# Reading a minibinder's interface with adenylyl-sulfate kinase

The target is adenylyl-sulfate kinase from Bacteroidota, possibly just one domain of it: MVSEKAAVIWLTGLSGAGKTTIARELIEIFHRNNLNPVLLDGDEIRSAIEQTGFDEASRKVHNLRIGRLAALFEQQGHPVIVSMISPYDDIRQSVRALCQRFVEVFVNTPLETCIERDPKGLYKKAISKQIDNFTGISAPYDIPQKPEIELDTTQSSVTACALAIWQLYKS

The starting design is a minibinder of 68 residues: QRMSPEEVLAASLNLTFALLEGRVTAPDEVARRARELREAVADAERDGQGTDLSRLQIRFFEQVLADR

This is the structural model for those sequences.
Amino acid sequence: MVSEKAAVIWLTGLSGAGKTTIARELIEIFHRNNLNPVLLDGDEIRSAIEQTGFDEASRKVHNLRIGRLAALFEQQGHPVIVSMISPYDDIRQSVRALCQRFVEVFVNTPLETCIERDPKGLYKKAISKQIDNFTGISAPYDIPQKPEIELDTTQSSVTACALAIWQLYKS
Amino acid sequence: QRMSPEEVLAASLNLTFALLEGRVTAPDEVARRARELREAVADAERDGQGTDLSRLQIRFFEQVLADR
Repeated sequence: MVSEKAAVIWLTGLSGAGKTTIARELIEIFHRNNLNPVLLDGDEIRSAIEQTGFDEASRKVHNLRIGRLAALFEQQGHPVIVSMISPYDDIRQSVRALCQRFVEVFVNTPLETCIERDPKGLYKKAISKQIDNFTGISAPYDIPQKPEIELDTTQSSVTACALAIWQLYKS
Repeated sequence: QRMSPEEVLAASLNLTFALLEGRVTAPDEVARRARELREAVADAERDGQGTDLSRLQIRFFEQVLADR
């Protein structure tokens, strides 16, 4: 029996890195172990609430809001999986400080691979300047310095990536 | 009039962030909004459209009311 452990598993990385795909596979692993994690998808939540913009200040507000929501559900005893770009290290560390067990997962897919994947068509728009402040093109991404897990998605399958996260969670 | 699943999620998230950010503190206002959202979440669940995220926020609202 795997004991339910409250934690915030925070997947960070570029758009197109595979965060959502890994998160979905991880959720299935949790379900097979009779656990029901809370999924917080940054794009879904941004779409649900009033948008204030995509500049740095607005993105930091959004990221911190998701972090506070994740910490709330962790405090209620839930494993929480967060999938979002989360490009600012200072915000990631602020969220870490709110959580009792923060697992920073760097989904490290090279920019060139993300551009080739372009699953939402957003890289094409960013490169042609149809959108501004796009992380990796016209806005920075702060590389995590001490993530609990760094995933090399060019050498590991989605299943292998999700299992690595699961093994750390259950330990 | 029944709220769409998207409207339920938006309303619940807006109340949650208002509470976490200290913008809404009056117990009567929280109780009223929480009751309305509880009913909307129940409707969505009967329609097969419920979400864990909406349901867990109802639990948070109830905790806030109980702690005052």

The site has a hydrophobic middle, made up of the target's Val38, Leu40, Ile45, Ala48, Ile49, Leu69, Leu72 and Phe73. Around it lie polar and charged residues, including Asn36, Glu44, Glu50, Arg65, Arg68, Gln76 and His78. The binder approaches with helix 1 facing Ile49 and Arg65, and helix 3 facing Leu72 and Phe73.

All structures and binding effects here are computed, not measured, and may be mistaken. Each mutant is built on and compared with the reference, the best design so far, which is initially the starting design.

## Helix 1 and its neighbours on helix 3

What does A10D, a new negative charge on helix 1, do? The mutant underperforms in silico. The binder's Ala10 only grazes the target's Ala48, whereas Asp10 rests against it. A methyl group offers a carboxylate no polar partner, so the closer contact probably costs more than it returns.

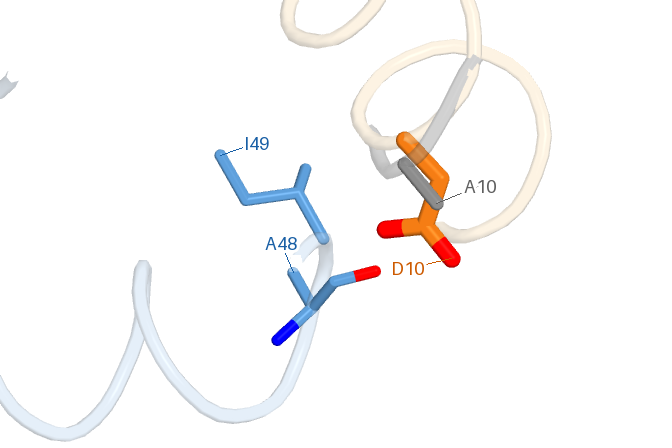
A10D beside Ala48 and Ile49, with the old side chain in gray, the new one in orange and the target's residues in blue. Throughout, dashed lines are the polar contacts of just the one model drawn; the description keeps to bonds found in a majority of the models.

How does F17K, further along the same helix, fare? It is expected to reduce affinity sharply. The binder's Phe17 lies against the target's Ile49, Arg65 and Leu69, and with lysine the binder cannot be placed reliably. The likely reason is that a broad nonpolar ring gives way to a positive charge next to an arginine.

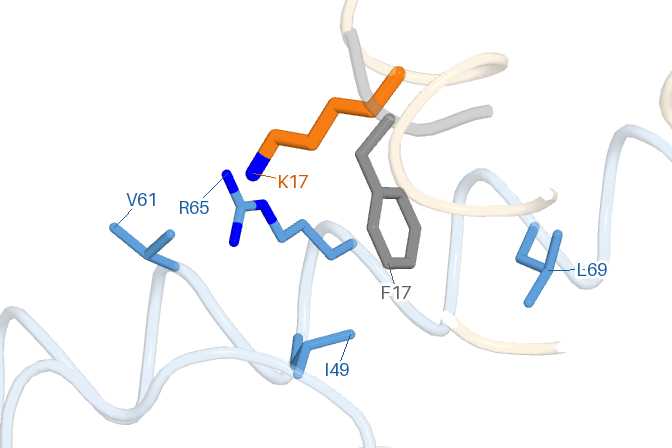
F17K laid onto the reference pose, with the target's Ile49, Val61, Arg65 and Leu69.

What about Q57R on helix 3? The modelled interface deteriorates badly. The binder's Gln57 leans on the target's Phe73, but Arg57 finds no lasting partner. The pose shifts, bringing the binder's Asn14 onto the target's Ile49 and taking its Leu20 side chain off Arg68. A long, charged residue seems ill suited to this hydrophobic spot.

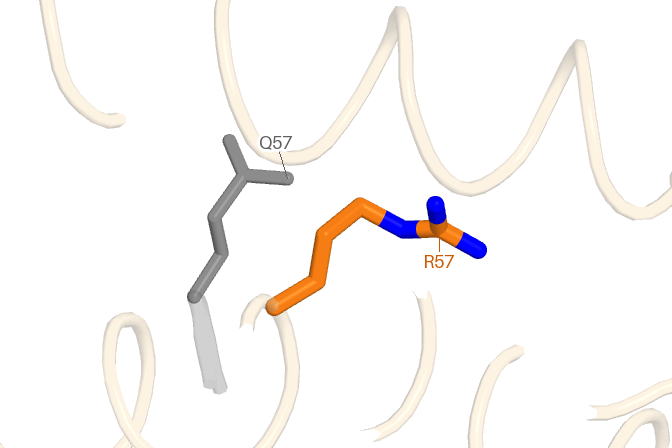
Q57R, with the old binder laid onto the new pose and no target residue near enough to draw.

Suppose L13I, L20R, R59S and F60A arrive together? The mutant underperforms severely in silico, and its placement is uncertain. In the reference, the binder's Leu13 covers the target's Ile45 and Ile49, Leu20 meets Arg68, Phe60 covers Leu72, and Arg59 skims Gln76 and His78. Lost hydrophobic surface and a new arginine facing Arg68 are both plausible causes, but they cannot be separated.

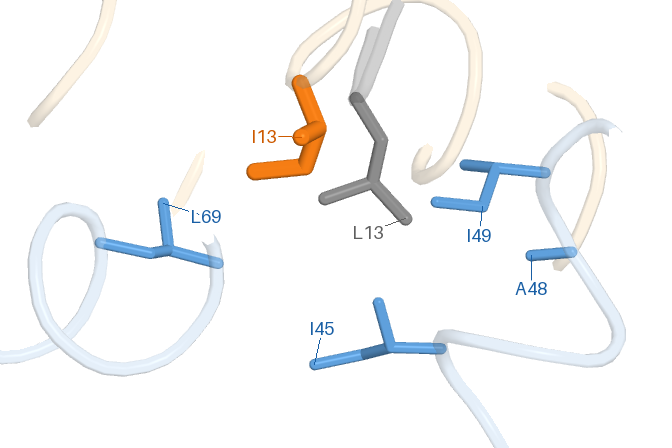
L13I laid onto the reference pose, with the target's Ile45, Ala48, Ile49 and Leu69.

What follows from L13V, F17Q, E21D and L53I? A large drop in affinity is predicted, with no dependable pose. The mutations shrink the binder's Leu13, make position 17 polar, shorten the acid that pairs with the target's Arg65, and reshape the residue lying on its Leu40 and Phe73. Even conservative swaps alter reach and shape, although no single one can be blamed here.

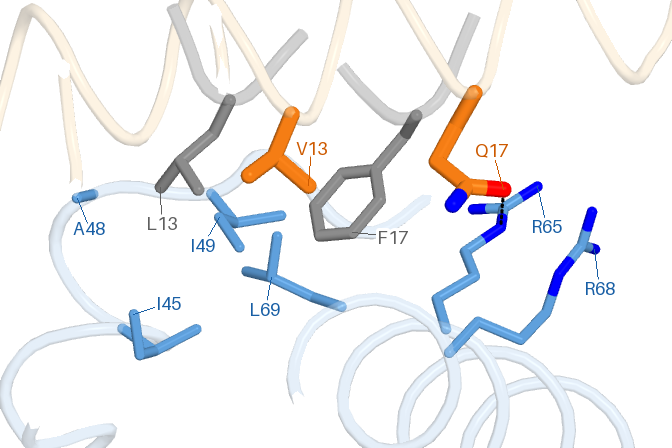
F17Q and L13V among the target's Ile45, Ala48, Ile49, Arg65, Arg68 and Leu69.

How do L9M, L13F, T16M and Q63Y work as a set? The modelled interface deteriorates. The binder's Met9 stays on the target's Ala48, Phe13 adds Ala48 to its partners, Met16 settles on Leu69, and Tyr63 reaches Leu72 and Gln76. But the pose shifts, and although the binder's Leu20 and Leu56 gain contacts, its Phe17 leaves Ile49 and Leu69. The added bulk may displace packing that matters more.

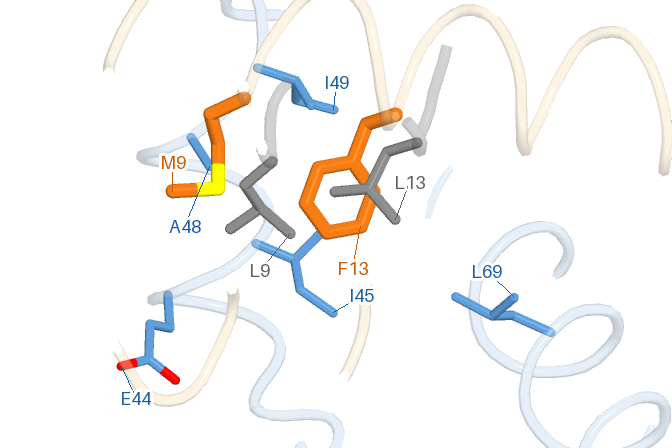
L13F and L9M near the target's Glu44, Ile45, Ala48, Ile49 and Leu69.

What happens with A10V, an uncharged substitution? This mutant underperforms in silico. Valine presses on the target's Ala48, which alanine only brushes, while the binder's Leu53 loses Leu40 and its Gln57 loses Phe73. Since aspartate and valine both fall short, size may be the shared problem at position 10.

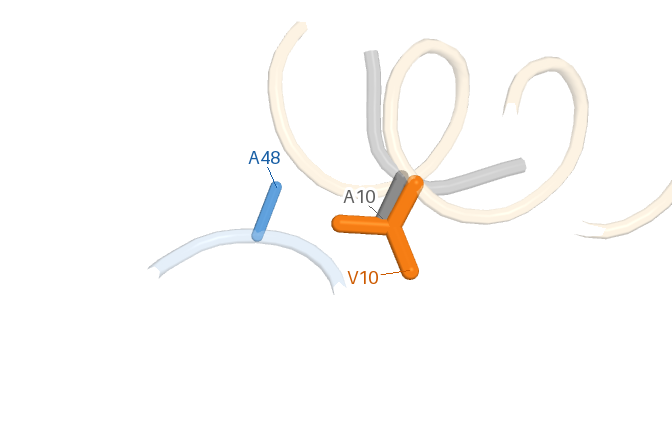
A10V next to the target's Ala48.

Where do L9I, N14V, F17Q and Q57I lead? They are expected to reduce affinity greatly, and no trustworthy pose emerges. The original binder residues touch the target's Ala48, the Ile49 region and Phe73. Losing the ring at position 17 is a reasonable suspect, given F17K, but the other mutations may contribute.

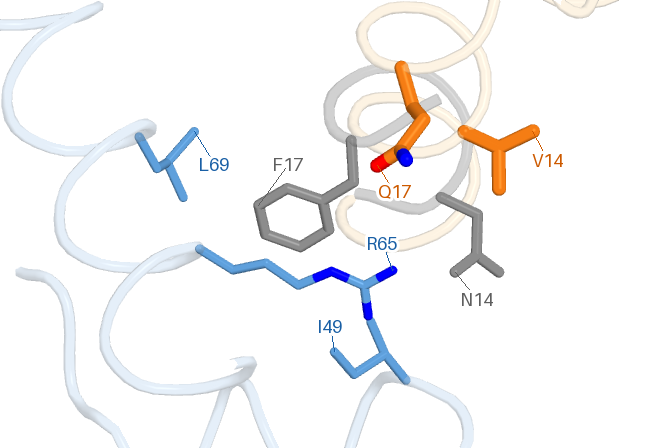
F17Q and N14V laid onto the reference pose, with the target's Ile49, Arg65 and Leu69.

What is the effect of E21Y alone, at the end of helix 1? The mutant falls far behind the reference in silico. The binder's Glu21 forms a salt bridge with the target's Arg65, and with tyrosine the docking becomes uncertain. A ring can stack against arginine but cannot balance its charge, which may matter especially with the binder's own Arg23 close by.

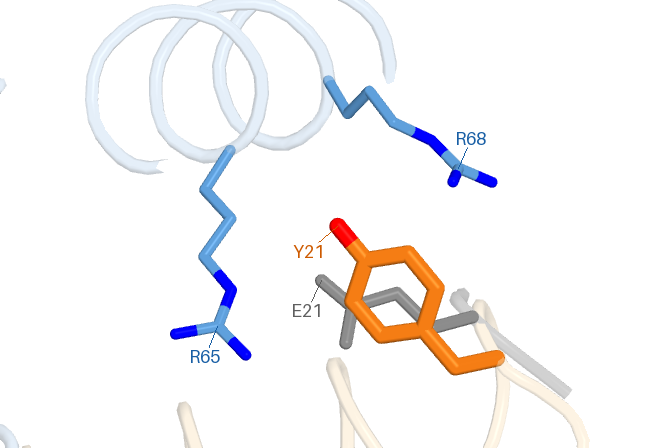
E21Y laid onto the reference pose, with the target's Arg65 and Arg68.

## Around the target's Leu72, Phe73 and Gln76

What comes of F60I, an aliphatic residue in place of a ring on helix 3? The modelled interface improves, and this mutant becomes the reference. The binder's Phe60 rests on the target's Leu72, whereas Ile60 nestles against Leu72, Phe73 and Gln76. Hydrogen bonds appear from the binder's Asn14 to the backbone of Glu50, and from its Arg59 backbone to Gln76, although its Leu9 and Leu53 lose packing. The compact, branched side chain probably lets the helix seat better.

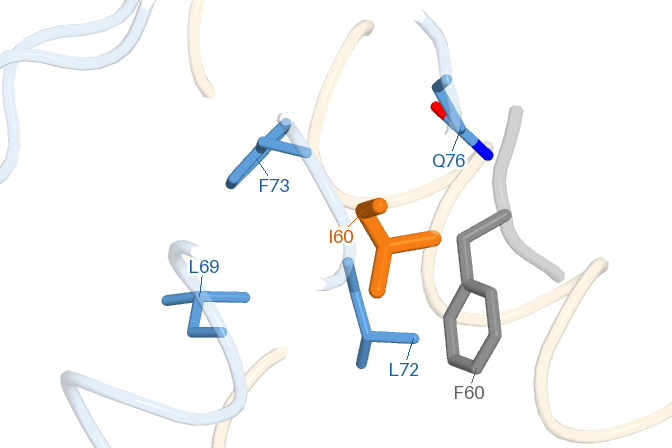
F60I against the target's Leu69, Leu72, Phe73 and Gln76.

With Ile60 in place, what do L13A, L20V, E21Q and L56F do? Predicted affinity falls steeply, and the model cannot settle on a pose. In this reference, the binder's Leu13 lies on the target's Ile49 and Leu69, Leu20 skims Arg68 and Leu72, Glu21 pairs with Arg65, and Leu56 meets Phe73. Neutralizing position 21 echoes E21Y, but the changes in hydrophobic size could matter as much.

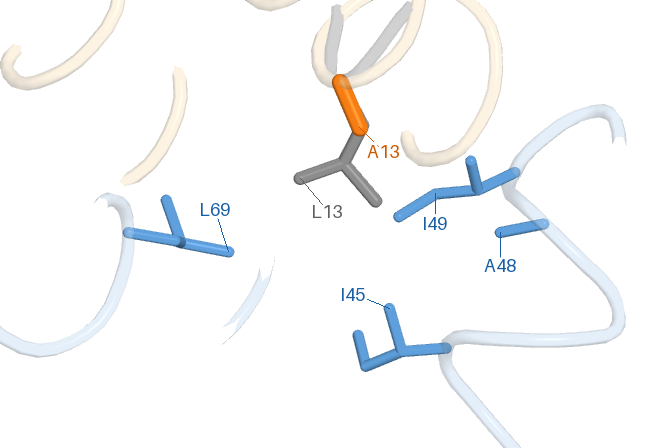
L13A laid onto the reference pose, with the target's Ile45, Ala48, Ile49 and Leu69.

And Q57W, which gives helix 3 a large aromatic residue? It underperforms by a wide margin in silico. The binder's Gln57 now only brushes the target's Leu69 and Phe73, while Trp57 spreads across Leu40, Ile45, Leu69 and Phe73. The hydrogen bond from the binder's Arg59 backbone to Gln76 disappears. These contacts hardly explain so large a loss, though with Q57R they suggest limited room at position 57.

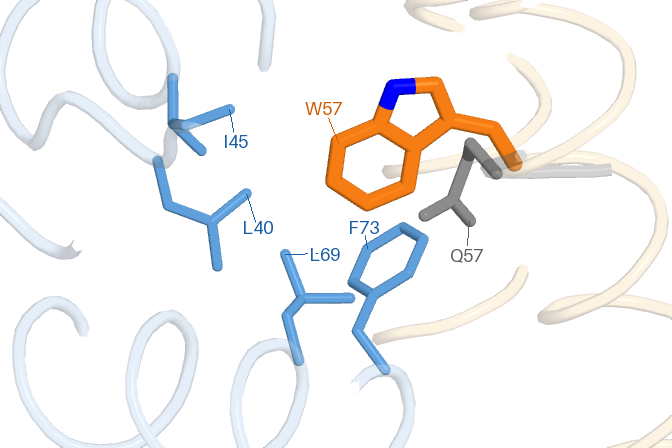
Q57W among the target's Leu40, Ile45, Leu69 and Phe73.

What does Q63P do, later in the same helix? The modelled interface deteriorates greatly. The binder's Gln63 hydrogen-bonds to the target's Gln76, and proline makes no stable contact. The binder's Arg59 and Ile60 also let go of Gln76, and its Asn14 releases Glu50, while Leu56 gains Val38. Proline lacks the backbone NH that a helix relies on, so distortion may compound the lost side-chain bond.

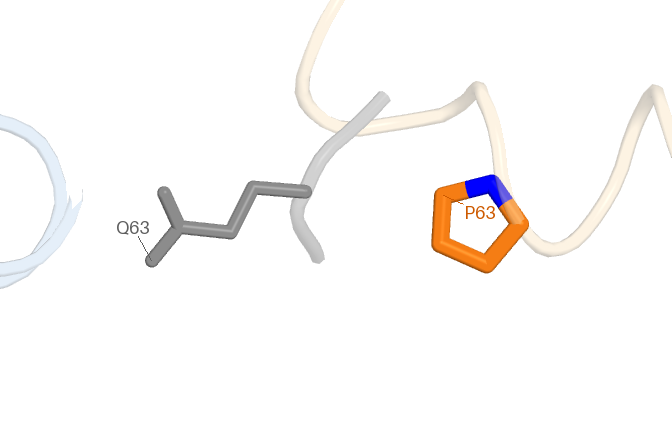
Q63P, with the old binder laid onto the new pose and no target residue close enough to show.

How does the charge reversal D52R, early in helix 3, turn out? It is expected to enhance affinity, and the new reference carries both F60I and D52R. The binder's Asp52 has no consistent partner, but Arg52 lies along the target's Asn36 and hydrogen-bonds to its backbone. The binder's Leu56 also picks up His78. Arginine's length and hydrogen-bond donors appear to bring this target loop within reach.

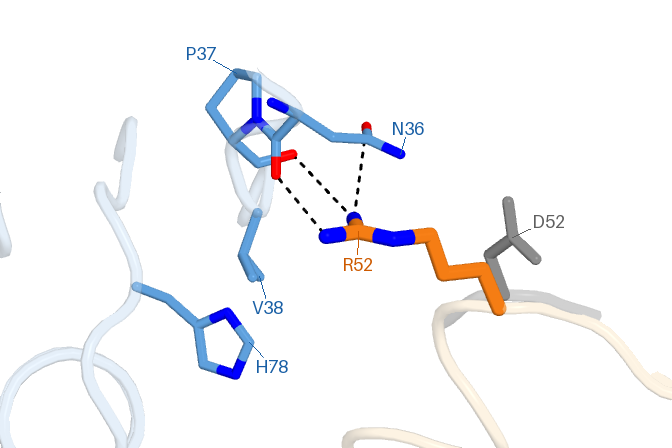
D52R near the target's Asn36, Pro37, Val38 and His78.

What if I60V removes a single carbon? The mutant performs about the same in silico, so Ile60 stays. Valine keeps the target's Leu72 and Phe73 but gives up Leu69 and Gln76. Meanwhile the binder's Val64 meets Leu72, its Leu20 meets Arg68, and its Arg23 forms a salt bridge with Glu50. These gains may offset the shorter reach.

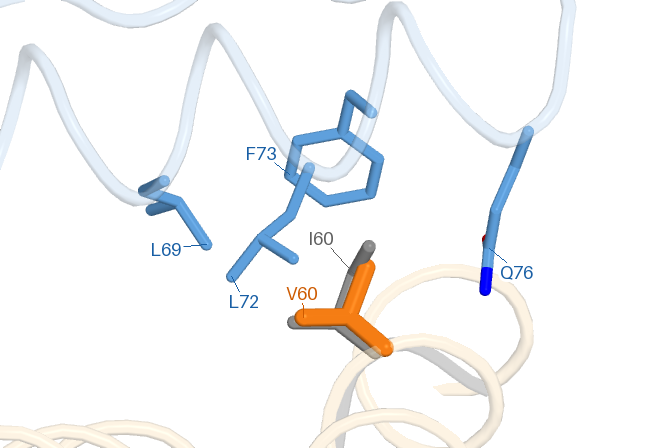
I60V with the target's Leu69, Leu72, Phe73 and Gln76.

## The charged rim: Arg65, Glu44 and Arg68

What does F17D, an acid on helix 1, bring? It is expected to reduce affinity drastically, and the binder has no credible placement. Aspartate might in principle attract the target's Arg65, but it cannot cover Ile49 and Leu69 as the binder's Phe17 does. With both charges faring so poorly, nonpolar surface looks like what position 17 supplies.

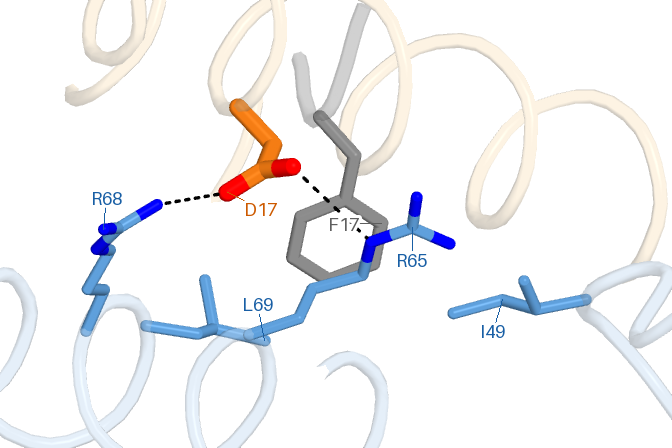
F17D with the target's Ile49, Arg65, Arg68 and Leu69.

How does the combination S12F, L53R, Q57H and R59P behave? The modelled interface deteriorates markedly. The binder's Leu53 only grazes the target's Val38 and Phe73, whereas Arg53 forms a salt bridge with Glu44. His57 merely skims Leu69, and position 12 stays out of contact. Pro59 loses the backbone hydrogen bond to Gln76 and may disturb helix 3, though its effect is not isolated.

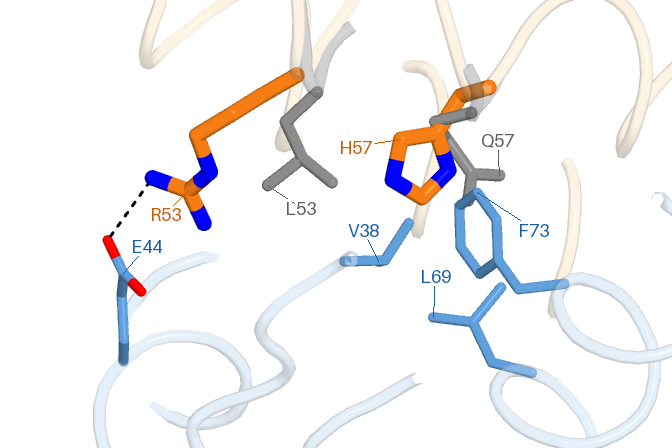
Q57H and L53R near the target's Val38, Glu44, Leu69 and Phe73.

What if L53R and Q57H come with V8I and I58L instead? This mutant outperforms the reference in silico and replaces it, carrying all four mutations forward. The binder's Arg53 again pairs with the target's Glu44, and His57 now rests on Phe73, while positions 8 and 58 make no sustained target contact. The binder's Leu20 engages Arg68 and its Leu56 moves from His78 to Val38, though hydrogen bonds to Gln75 and Gln76 are lost.

The salt bridge is an appealing explanation, but no mutation is tested alone here. The contrast with the previous mutant suggests that S12F, R59P or both cause its trouble.

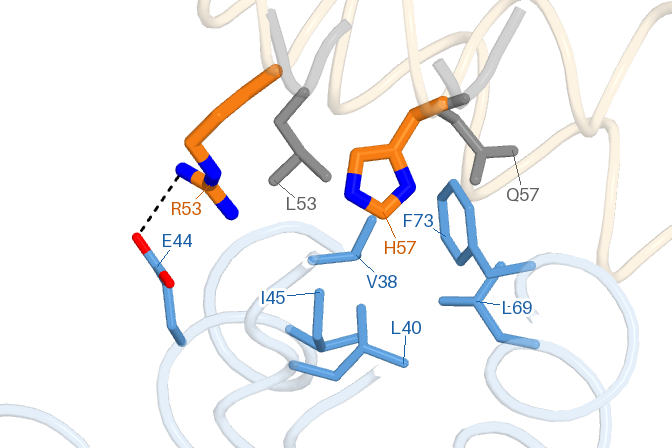
Q57H and L53R with the target's Val38, Leu40, Glu44, Ile45, Leu69 and Phe73.

What does L20W, a much larger residue on helix 1, change? Predicted affinity is essentially unchanged, and Leu20 is retained. Tryptophan keeps the packing on the target's Arg68 and Leu72 and adds Leu69, but loses the backbone hydrogen bond to Arg68. Among other rearrangements, the binder's Leu13 gains Leu69, while its Ile60 loses Leu69 and Gln76. Contacts seem to be traded with no net benefit.

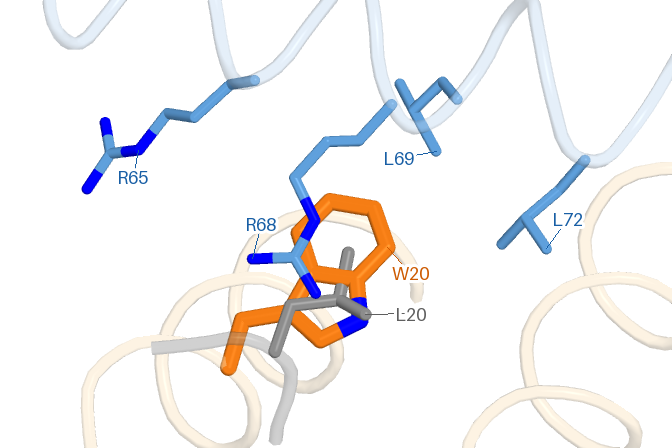
L20W beside the target's Arg65, Arg68, Leu69 and Leu72.

## The whole interface

The best design overall carries V8I, D52R, L53R, Q57H, I58L and F60I: QRMSPEEILAASLNLTFALLEGRVTAPDEVARRARELREAVADAERDGQGTRRSRLHLRIFEQVLADR

It far outperforms the starting design in silico, and its interface is predicted with confidence.

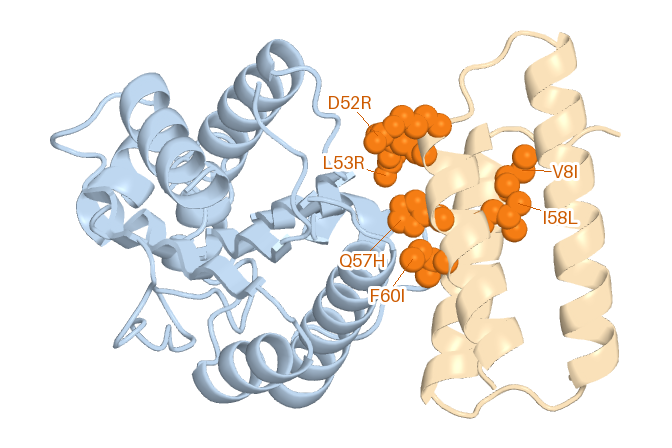
The final complex, with the target in pale blue, the binder in pale orange and the side chains that differ from the start as orange spheres.

What does this target want from a binder? On helix 1, the predictions favor phenylalanine at 17 against the target's Ile49 and Arg65, with glutamate at 21 to pair with that arginine. Leu13 and Asn14 also cover Ile49, though neither is tested alone. Position 20 accepts leucine or tryptophan against Arg68 and Leu72, and position 10 does best as alanine.

On helix 3, they favor a compact, branched hydrophobe at 60, either isoleucine or valine, over the target's Leu72 and Phe73. The binder's Leu56, Val64 and a medium-sized residue at 57, such as histidine, complete this patch. At the rim, they favor arginine at 52 for the target's Asn36 backbone and glutamine at 63 for Gln76. Arginine at 53, reaching Glu44, is supported only as part of a group.

The predictions argue against charge at 17, losing the acid at 21, arginine or tryptophan at 57, and proline within helix 3. Above all, they favor side chains that fit the space and meet a suitable partner, since extra contacts alone do not reliably improve the modelled interface.